The site on this flagellar rod protein from Photodesmus is a long helical surface where leucines, isoleucines and valines lie among polar and charged side chains. A binder has to cover the greasy stretches while leaving those polar groups either a partner or access to water. The starting design, an 84-residue minibinder, lays two helices along it. All structures and binding effects here are computed, and none is measured.

Target sequence: MIELTDVRNLDNKIRSILSNKEIHAKEIIKLVDNREQILLKILKYIKETPNLSKSKNWVLLLEETKQLTNHLQHKTNQIGEKLKTYRYACKSIQKYEKI

Starting binder: SEALERLREEAALAKQVASLLRQGLRLVSAVFGPDGGAESDPSFRDLMSWFERRLQRMEAFAGEVQEIAQDVAEEEEEEEEEEQ

Co-folded model of the target and the binder:
Amino acid sequence: MIELTDVRNLDNKIRSILSNKEIHAKEIIKLVDNREQILLKILKYIKETPNLSKSKNWVLLLEETKQLTNHLQHKTNQIGEKLKTYRYACKSIQKYEKI
Amino acid sequence: SEALERLREEAALAKQVASLLRQGLRLVSAVFGPDGGAESDPSFRDLMSWFERRLQRMEAFAGEVQEIAQDVAEEEEEEEEEEQ
Repeated sequence: MIELTDVRNLDNKIRSILSNKEIHAKEIIKLVDNREQILLKILKYIKETPNLSKSKNWVLLLEETKQLTNHLQHKTNQIGEKLKTYRYACKSIQKYEKI
Repeated sequence: SEALERLREEAALAKQVASLLRQGLRLVSAVFGPDGGAESDPSFRDLMSWFERRLQRMEAFAGEVQEIAQDVAEEEEEEEEEEQ
């Protein structure tokens, strides 16, 4: 119960950071690590109270996890096309130098 | 170098995507439980597959970005040696 409120607060902070133009990996790392630790506590509690995994709050937690993953992945994908171009440029330079 | 720092930042972010995917796998796995009740619900099976496929792809992507960052660092050292 309190752990679910803590996850909601972390998710709000993560969402706020992801809405910024620039993302700082250091702050995301902290929040995601804290989220994981809280989730592990919730998972231990569910072993004693299995009906929680069938609750509406559990489905919402799953949906929030998927939404945060999509949002963060979208931010990382914006750089992915640049990385492909850069990789080709680096390999072309190496081949040229050997000739 | 700004390019190298961006590559390292991208790898760190990709690792965080992977962490969220692992968290999602743990969450959806709890729905299946030991009785297998959720096994008959295809929507949760689809969601588990969603997390699994993306986790595999994101771990590979993070490794690829780290490899590129290493290549860039080596090329920058070579260019500095040639200029000196």

Each variant is built on and compared with the reference, meaning the best design so far. Substitutions are always in the binder.

## Variant 1: I68->M

I68, on the binder's second helix, rests against target R87. With methionine there, the design is expected to be a stronger binder, and it becomes the reference.

M68 lies against target K84 instead. A flexible, unbranched side chain may fit better along the carbon stem of a lysine. The first helix also adjusts: binder R6 reaches target L83, and binder E10 hydrogen bonds to the backbone of target G80.

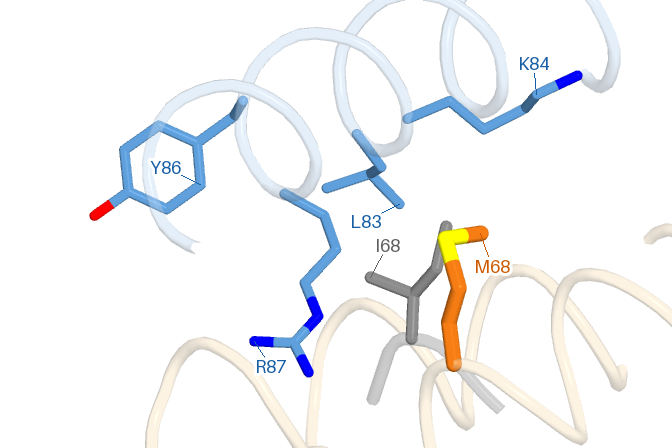
I68->M near target L83, K84, Y86 and R87, with the old side chain gray, the new one orange and target residues blue. These views use one predicted model apiece and draw its polar contacts as dashes; the text follows the consensus of the predictions, so the two can differ.

## Variant 2: E10->L + F61->I

E10, on the first helix, touches target T76, I79, G80 and L83 and makes that backbone hydrogen bond. F61, on the second, covers target T76 and G80. The pair is expected to give a weaker binder.

L10 keeps much of the packing without the hydrogen bond, while I61 has no steady target contact. Losing the large ring is a plausible cause, though this variant cannot separate the substitutions.

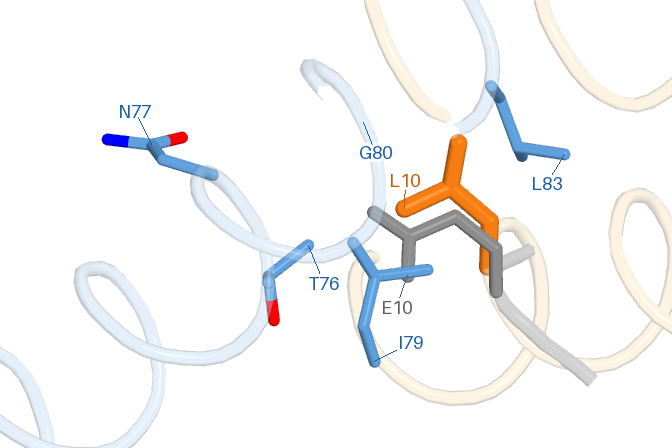
E10->L beside target T76, I79, G80 and L83.

## Variant 3: Q16->E + R26->K

On the first helix, Q16 sits against target I28, I29 and V32, while R26 forms a salt bridge with target E36 and touches L43. A weaker binder is expected from this combination.

Both replacements keep those partners, so the contacts explain little. Glutamate may be costly beside hydrophobic residues and near target D33, or lysine may pair less well than arginine.

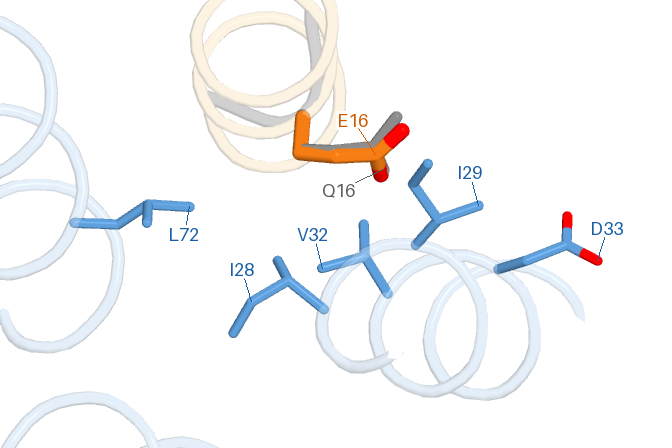
Q16->E with target I28, I29, V32 and D33.

## Variant 4: L47->I

L47, on the second helix, only grazes target L62. The isoleucine variant is expected to be a weaker binder.

I47 makes the same marginal contact, and binder L13 loses target T76. Branching close to the backbone might disturb the binder's own helix packing, but the local contacts offer no clear explanation.

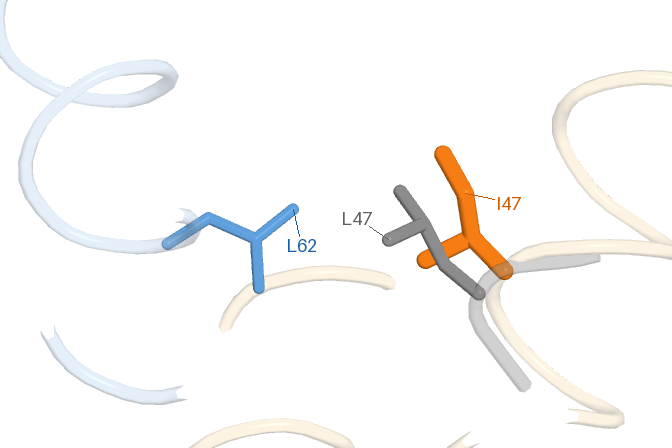
L47->I next to target L62.

## Variant 5: A30->Q

A30, late in the first helix, touches target I46. Glutamine here is expected to make a much weaker binder.

Q30 reaches target L43 and W58 as well as I46, but binder V31 loses target W58, and distant binder L7 and E10 lose target L83 and G80, respectively. Fitting the amide into this hydrophobic patch may shift the whole helix.

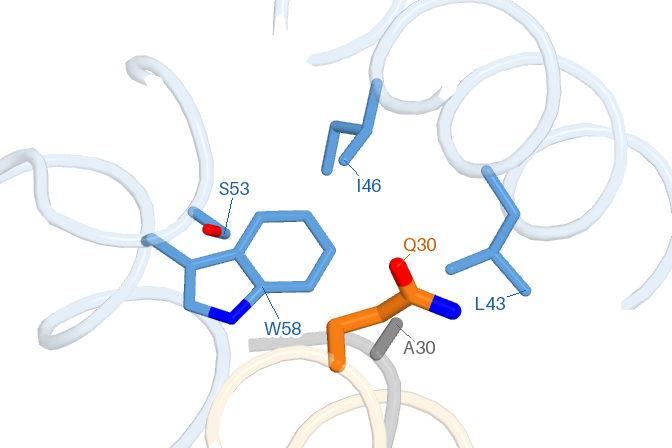
A30->Q among target L43, I46, S53 and W58.

## Variant 6: R6->S + L7->Y

R6 and L7, early in the first helix, both lean on target L83. Expected binding is about the same after the swap, so the reference stays.

Both new residues still touch L83, and Y7 adds target R87. Binder M68 loses target K84, however, so gains and losses may cancel.

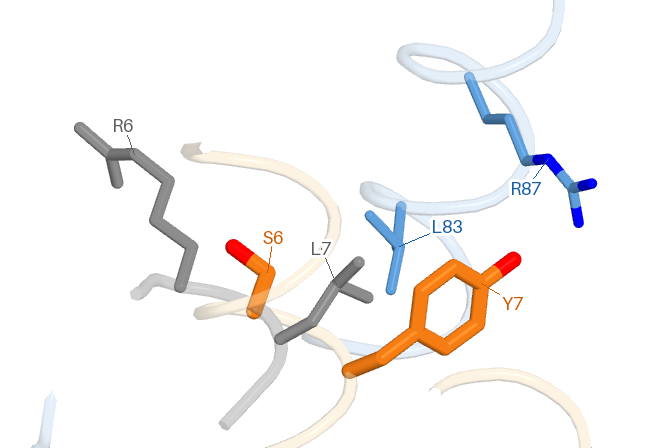
R6->S + L7->Y with target L83 and R87.

## Variant 7: A3->L + L21->A

A3, near the binder's N terminus, has no steady target contact, while L21, midway along the first helix, touches target T69. This design is expected to be a stronger binder. It becomes the reference, carrying both substitutions along with M68.

L3 lies against target Y86 and R87, where leucine can cover an aromatic ring and an arginine stem. A21 hardly reaches T69. The added hydrophobic cover is an attractive explanation, but the smaller residue could also help the helix settle, and neither is tested alone.

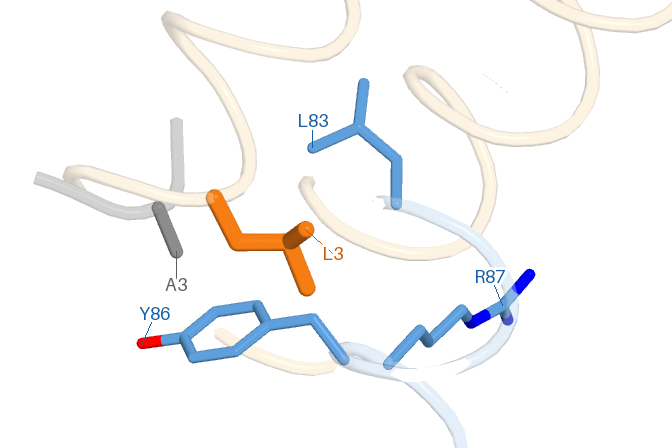
A3->L beside target L83, Y86 and R87.

## Variant 8: A38->L + L47->K

A38, in the binder's connecting loop, has no steady target contact. L47 now touches target L62 and K66. The variant is expected to bind about as well as the reference, and is not kept.

L38 also stays off the target. K47 loses K66 but retains L62, presumably because its carbon stem can stand in for leucine.

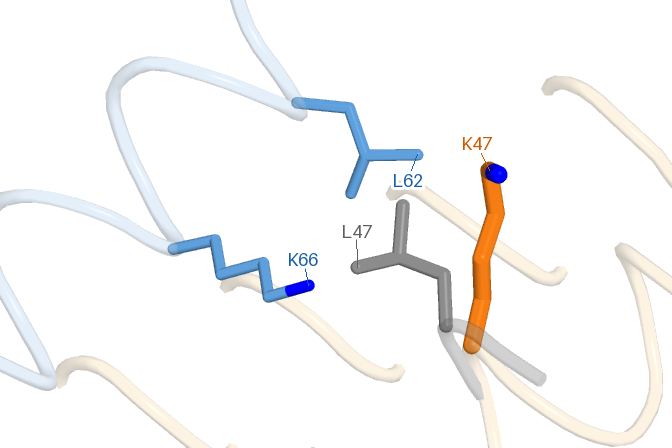
L47->K with target L62 and K66.

## Variant 9: A14->Q + M68->T

A14, on the first helix, brushes target T76, and M68 lies along target K84 and R87. Together these substitutions are expected to yield a much weaker binder.

Q14 presses against T76, while the short T68 loses K84 and scarcely reaches R87. Binder E10 loses target T76, I79 and its hydrogen bond to G80. Crowding at 14 and lost reach at 68 could both contribute.

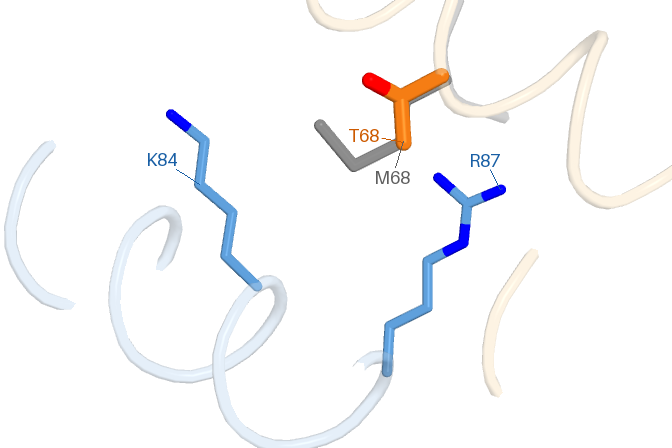
M68->T near target K84 and R87.

## Variant 10: G33->A

G33, in the binder's loop, makes no lasting contact with the target. No real change in binding is expected with alanine, and the reference stands.

A33 also finds no partner. The loop apparently accommodates a methyl group without benefiting from it.

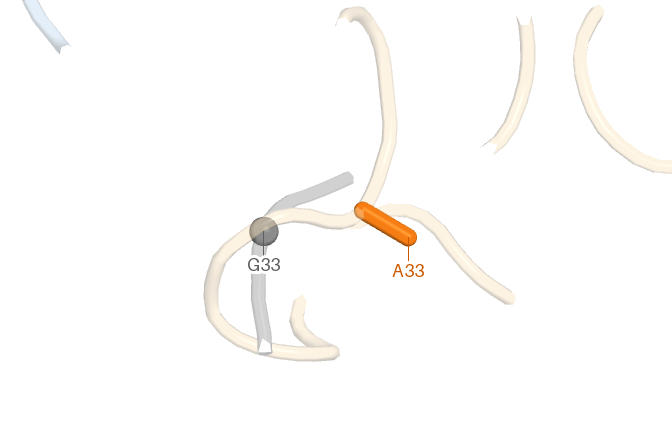
G33->A, with no target residue close enough to be drawn.

## Variant 11: A30->E

In the current reference, A30 touches target W58 and makes a backbone hydrogen bond to target S53. The glutamate variant is expected to be a comparable binder, and is set aside.

E30 trades these contacts for target L43, while binder V31 takes up S53 and W58. Size alone therefore cannot explain the glutamine result. Compensation by V31 may matter, as may the different reference.

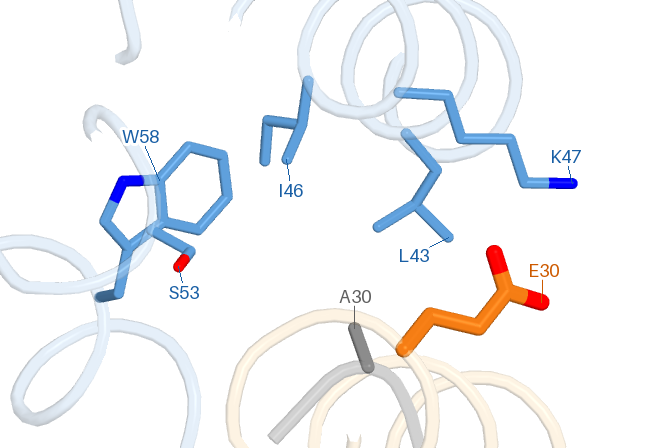
A30->E among target L43, I46, K47, S53 and W58.

## Variant 12: A14->N + V17->H

A14 is in slight contact with target T76, and V17, a helical turn further on, sits against target L72 and Q73. The result is expected to be a weaker binder.

N14 remains marginal. H17 keeps valine's partners and adds a hydrogen bond to the backbone of target T69, but binder M58 loses target Q73. The bulkier, polar ring may fit poorly here, although N14 could share the blame.

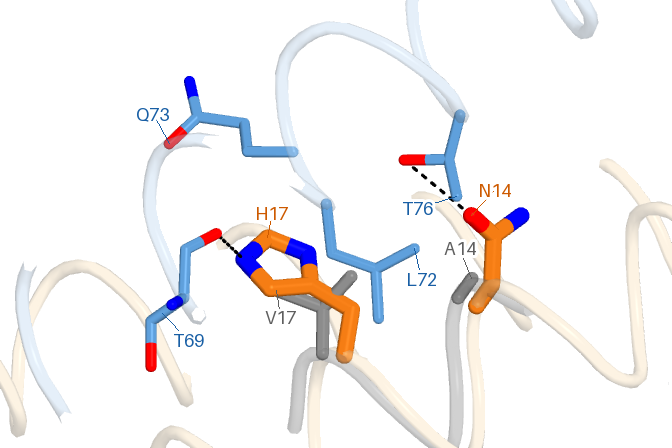
A14->N + V17->H with target T69, L72, Q73 and T76.

## Variant 13: P34->A

P34 is another loop residue without a steady target partner. Replacing it leaves expected binding essentially unchanged, so the reference keeps proline.

A34 picks up target P50, a contact probably too small and peripheral to matter.

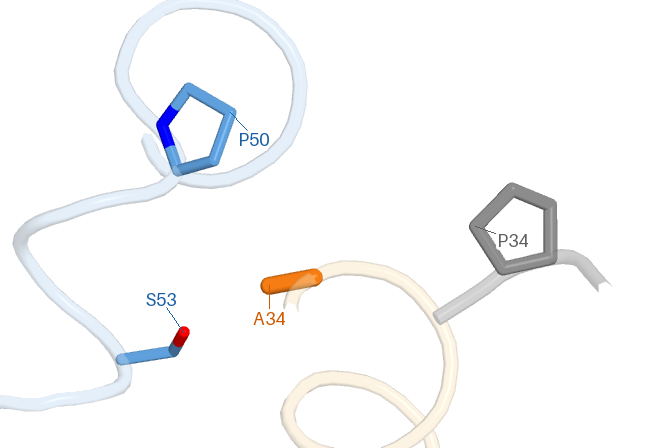
P34->A near target P50 and S53, with the old binder laid onto the new pose.

## Variant 14: E10->N + V31->G

E10 spans target T76, I79, G80 and L83, hydrogen bonding to the G80 backbone. V31, at the end of the first helix, skims target S53, W58 and L62. This variant is expected to be neither a stronger nor a weaker binder, and is not adopted.

N10 keeps L83 and hydrogen bonds to the T76 backbone instead, while G31 just brushes W58. Neither original side chain appears essential.

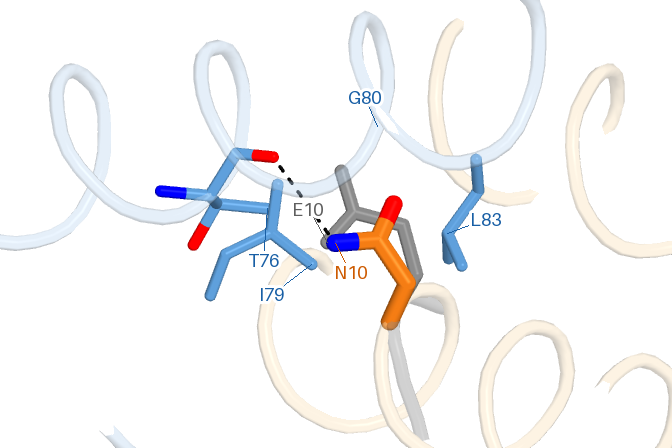
E10->N beside target T76, I79, G80 and L83.

## Variant 15: A38->L + M58->N

Loop residue A38 has no regular target contact, and binder M58, on the second helix, rests on target Q73. Expected binding stays level with the reference, which is retained.

L38 again finds no partner. N58 hydrogen bonds to Q73, but binder R54 loses its own bond to that glutamine, so one interaction may simply replace another.

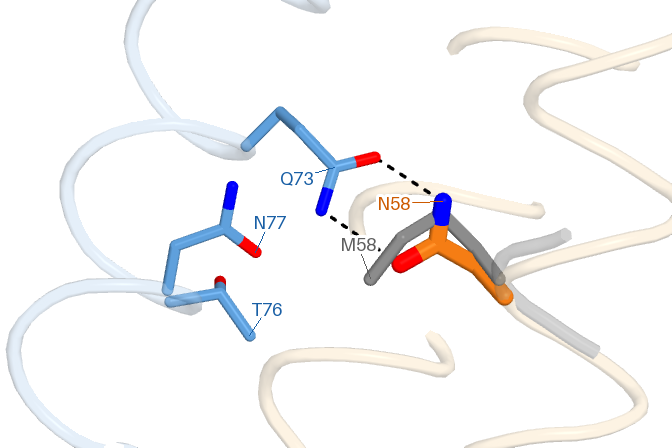
M58->N with target Q73, T76 and N77.

## Variant 16: L47->K

L47, which contacts target L62 and K66, is now replaced on its own. The design is expected to be a similar binder, and the reference holds.

As in variant 8, K47 keeps only L62. Tolerance of lysine suggests a partly exposed position where the charged tip can reach water.

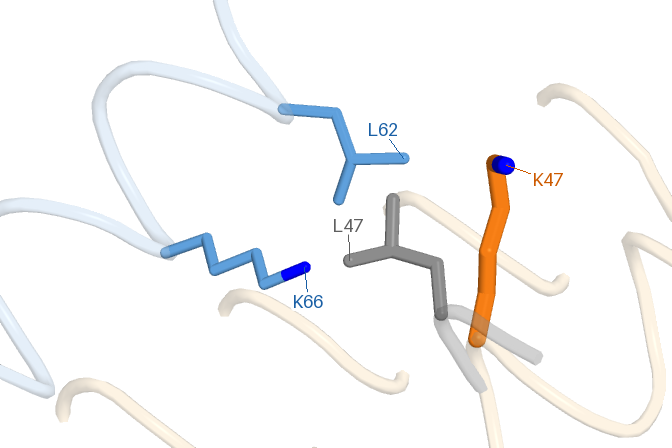
L47->K alongside target L62 and K66.

## Variant 17: D71->E

D71, on the second helix, only just reaches target R87. Lengthening it makes no appreciable difference to expected binding, and it is not carried forward.

E71 forms a salt bridge with R87. Exposed ion pairs compete with water, and binder E75 already pairs with this arginine, which may explain the lack of gain.

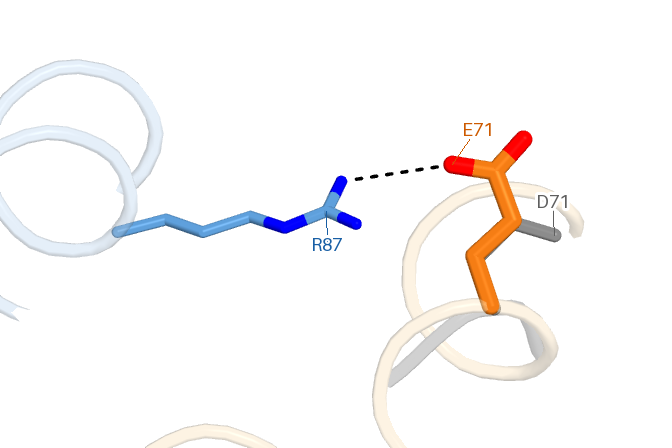
D71->E next to target R87.

## Variant 18: E10->L

E10, with its contacts to target T76, I79, G80 and L83 and its backbone hydrogen bond to G80, is substituted alone. The variant is expected to bind much like the reference, and does not replace it.

L10 keeps all those neighbors without the hydrogen bond, so packing seems sufficient. This points toward F61->I as the liability in variant 2, although the reference has changed since then.

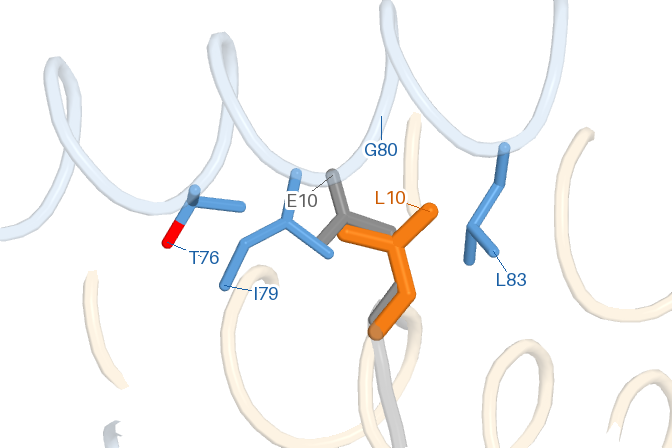
E10->L against target T76, I79, G80 and L83.

## The final design

The best design overall is variant 7, which combines A3->L + L21->A + I68->M. It is expected to be a much stronger binder than the starting design, and its interface is predicted with confidence.

Final binder: SELLERLREEAALAKQVASLARQGLRLVSAVFGPDGGAESDPSFRDLMSWFERRLQRMEAFAGEVQEMAQDVAEEEEEEEEEEQ

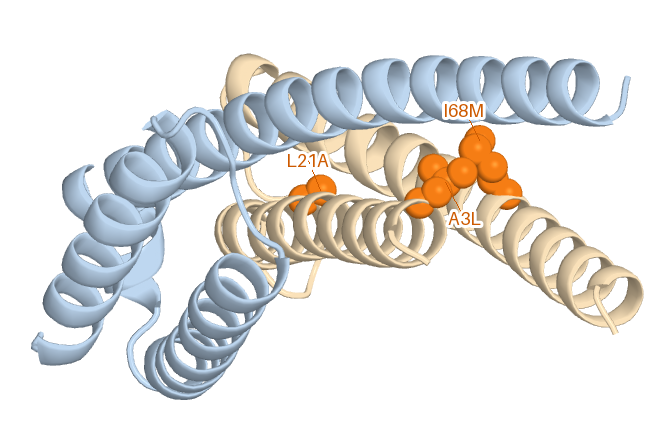
The final complex, with the target pale blue, the binder pale orange and side chains that differ from the start as orange spheres.

## What this target wants

The predictions favor a hydrophobic stripe along the first helix. Binder L13, V17, L20 and L27 cover the target from A25 and I28 through L68 and L72 to W58 and L62, supported by F44, W50 and F51 on the second helix. At the edge, binder Q23 hydrogen bonds to target R35 and the V32 backbone, and binder R26 pairs with target E36. Most of these positions are never varied, so their importance is inferred from the structure.

The gains in predicted binding involve the patch around target K84, Y86 and R87. It appears to favor nonpolar side chains with reach: methionine at binder 68, and leucine at 3, the latter tested only together with alanine at 21. Binder positions 10 and 58 and the sampled loop positions are more permissive, and 47 accepts leucine or lysine.

The predictions argue against isoleucine at binder 47 and glutamine at 30. From paired substitutions, they also suggest caution with larger polar residues at 14 and 17, with shrinking F61 or M68, and with combining Q16->E and R26->K. An extra hydrogen bond or salt bridge is no guarantee of better predicted affinity here, so the designs to favor extend nonpolar cover while preserving the existing fit.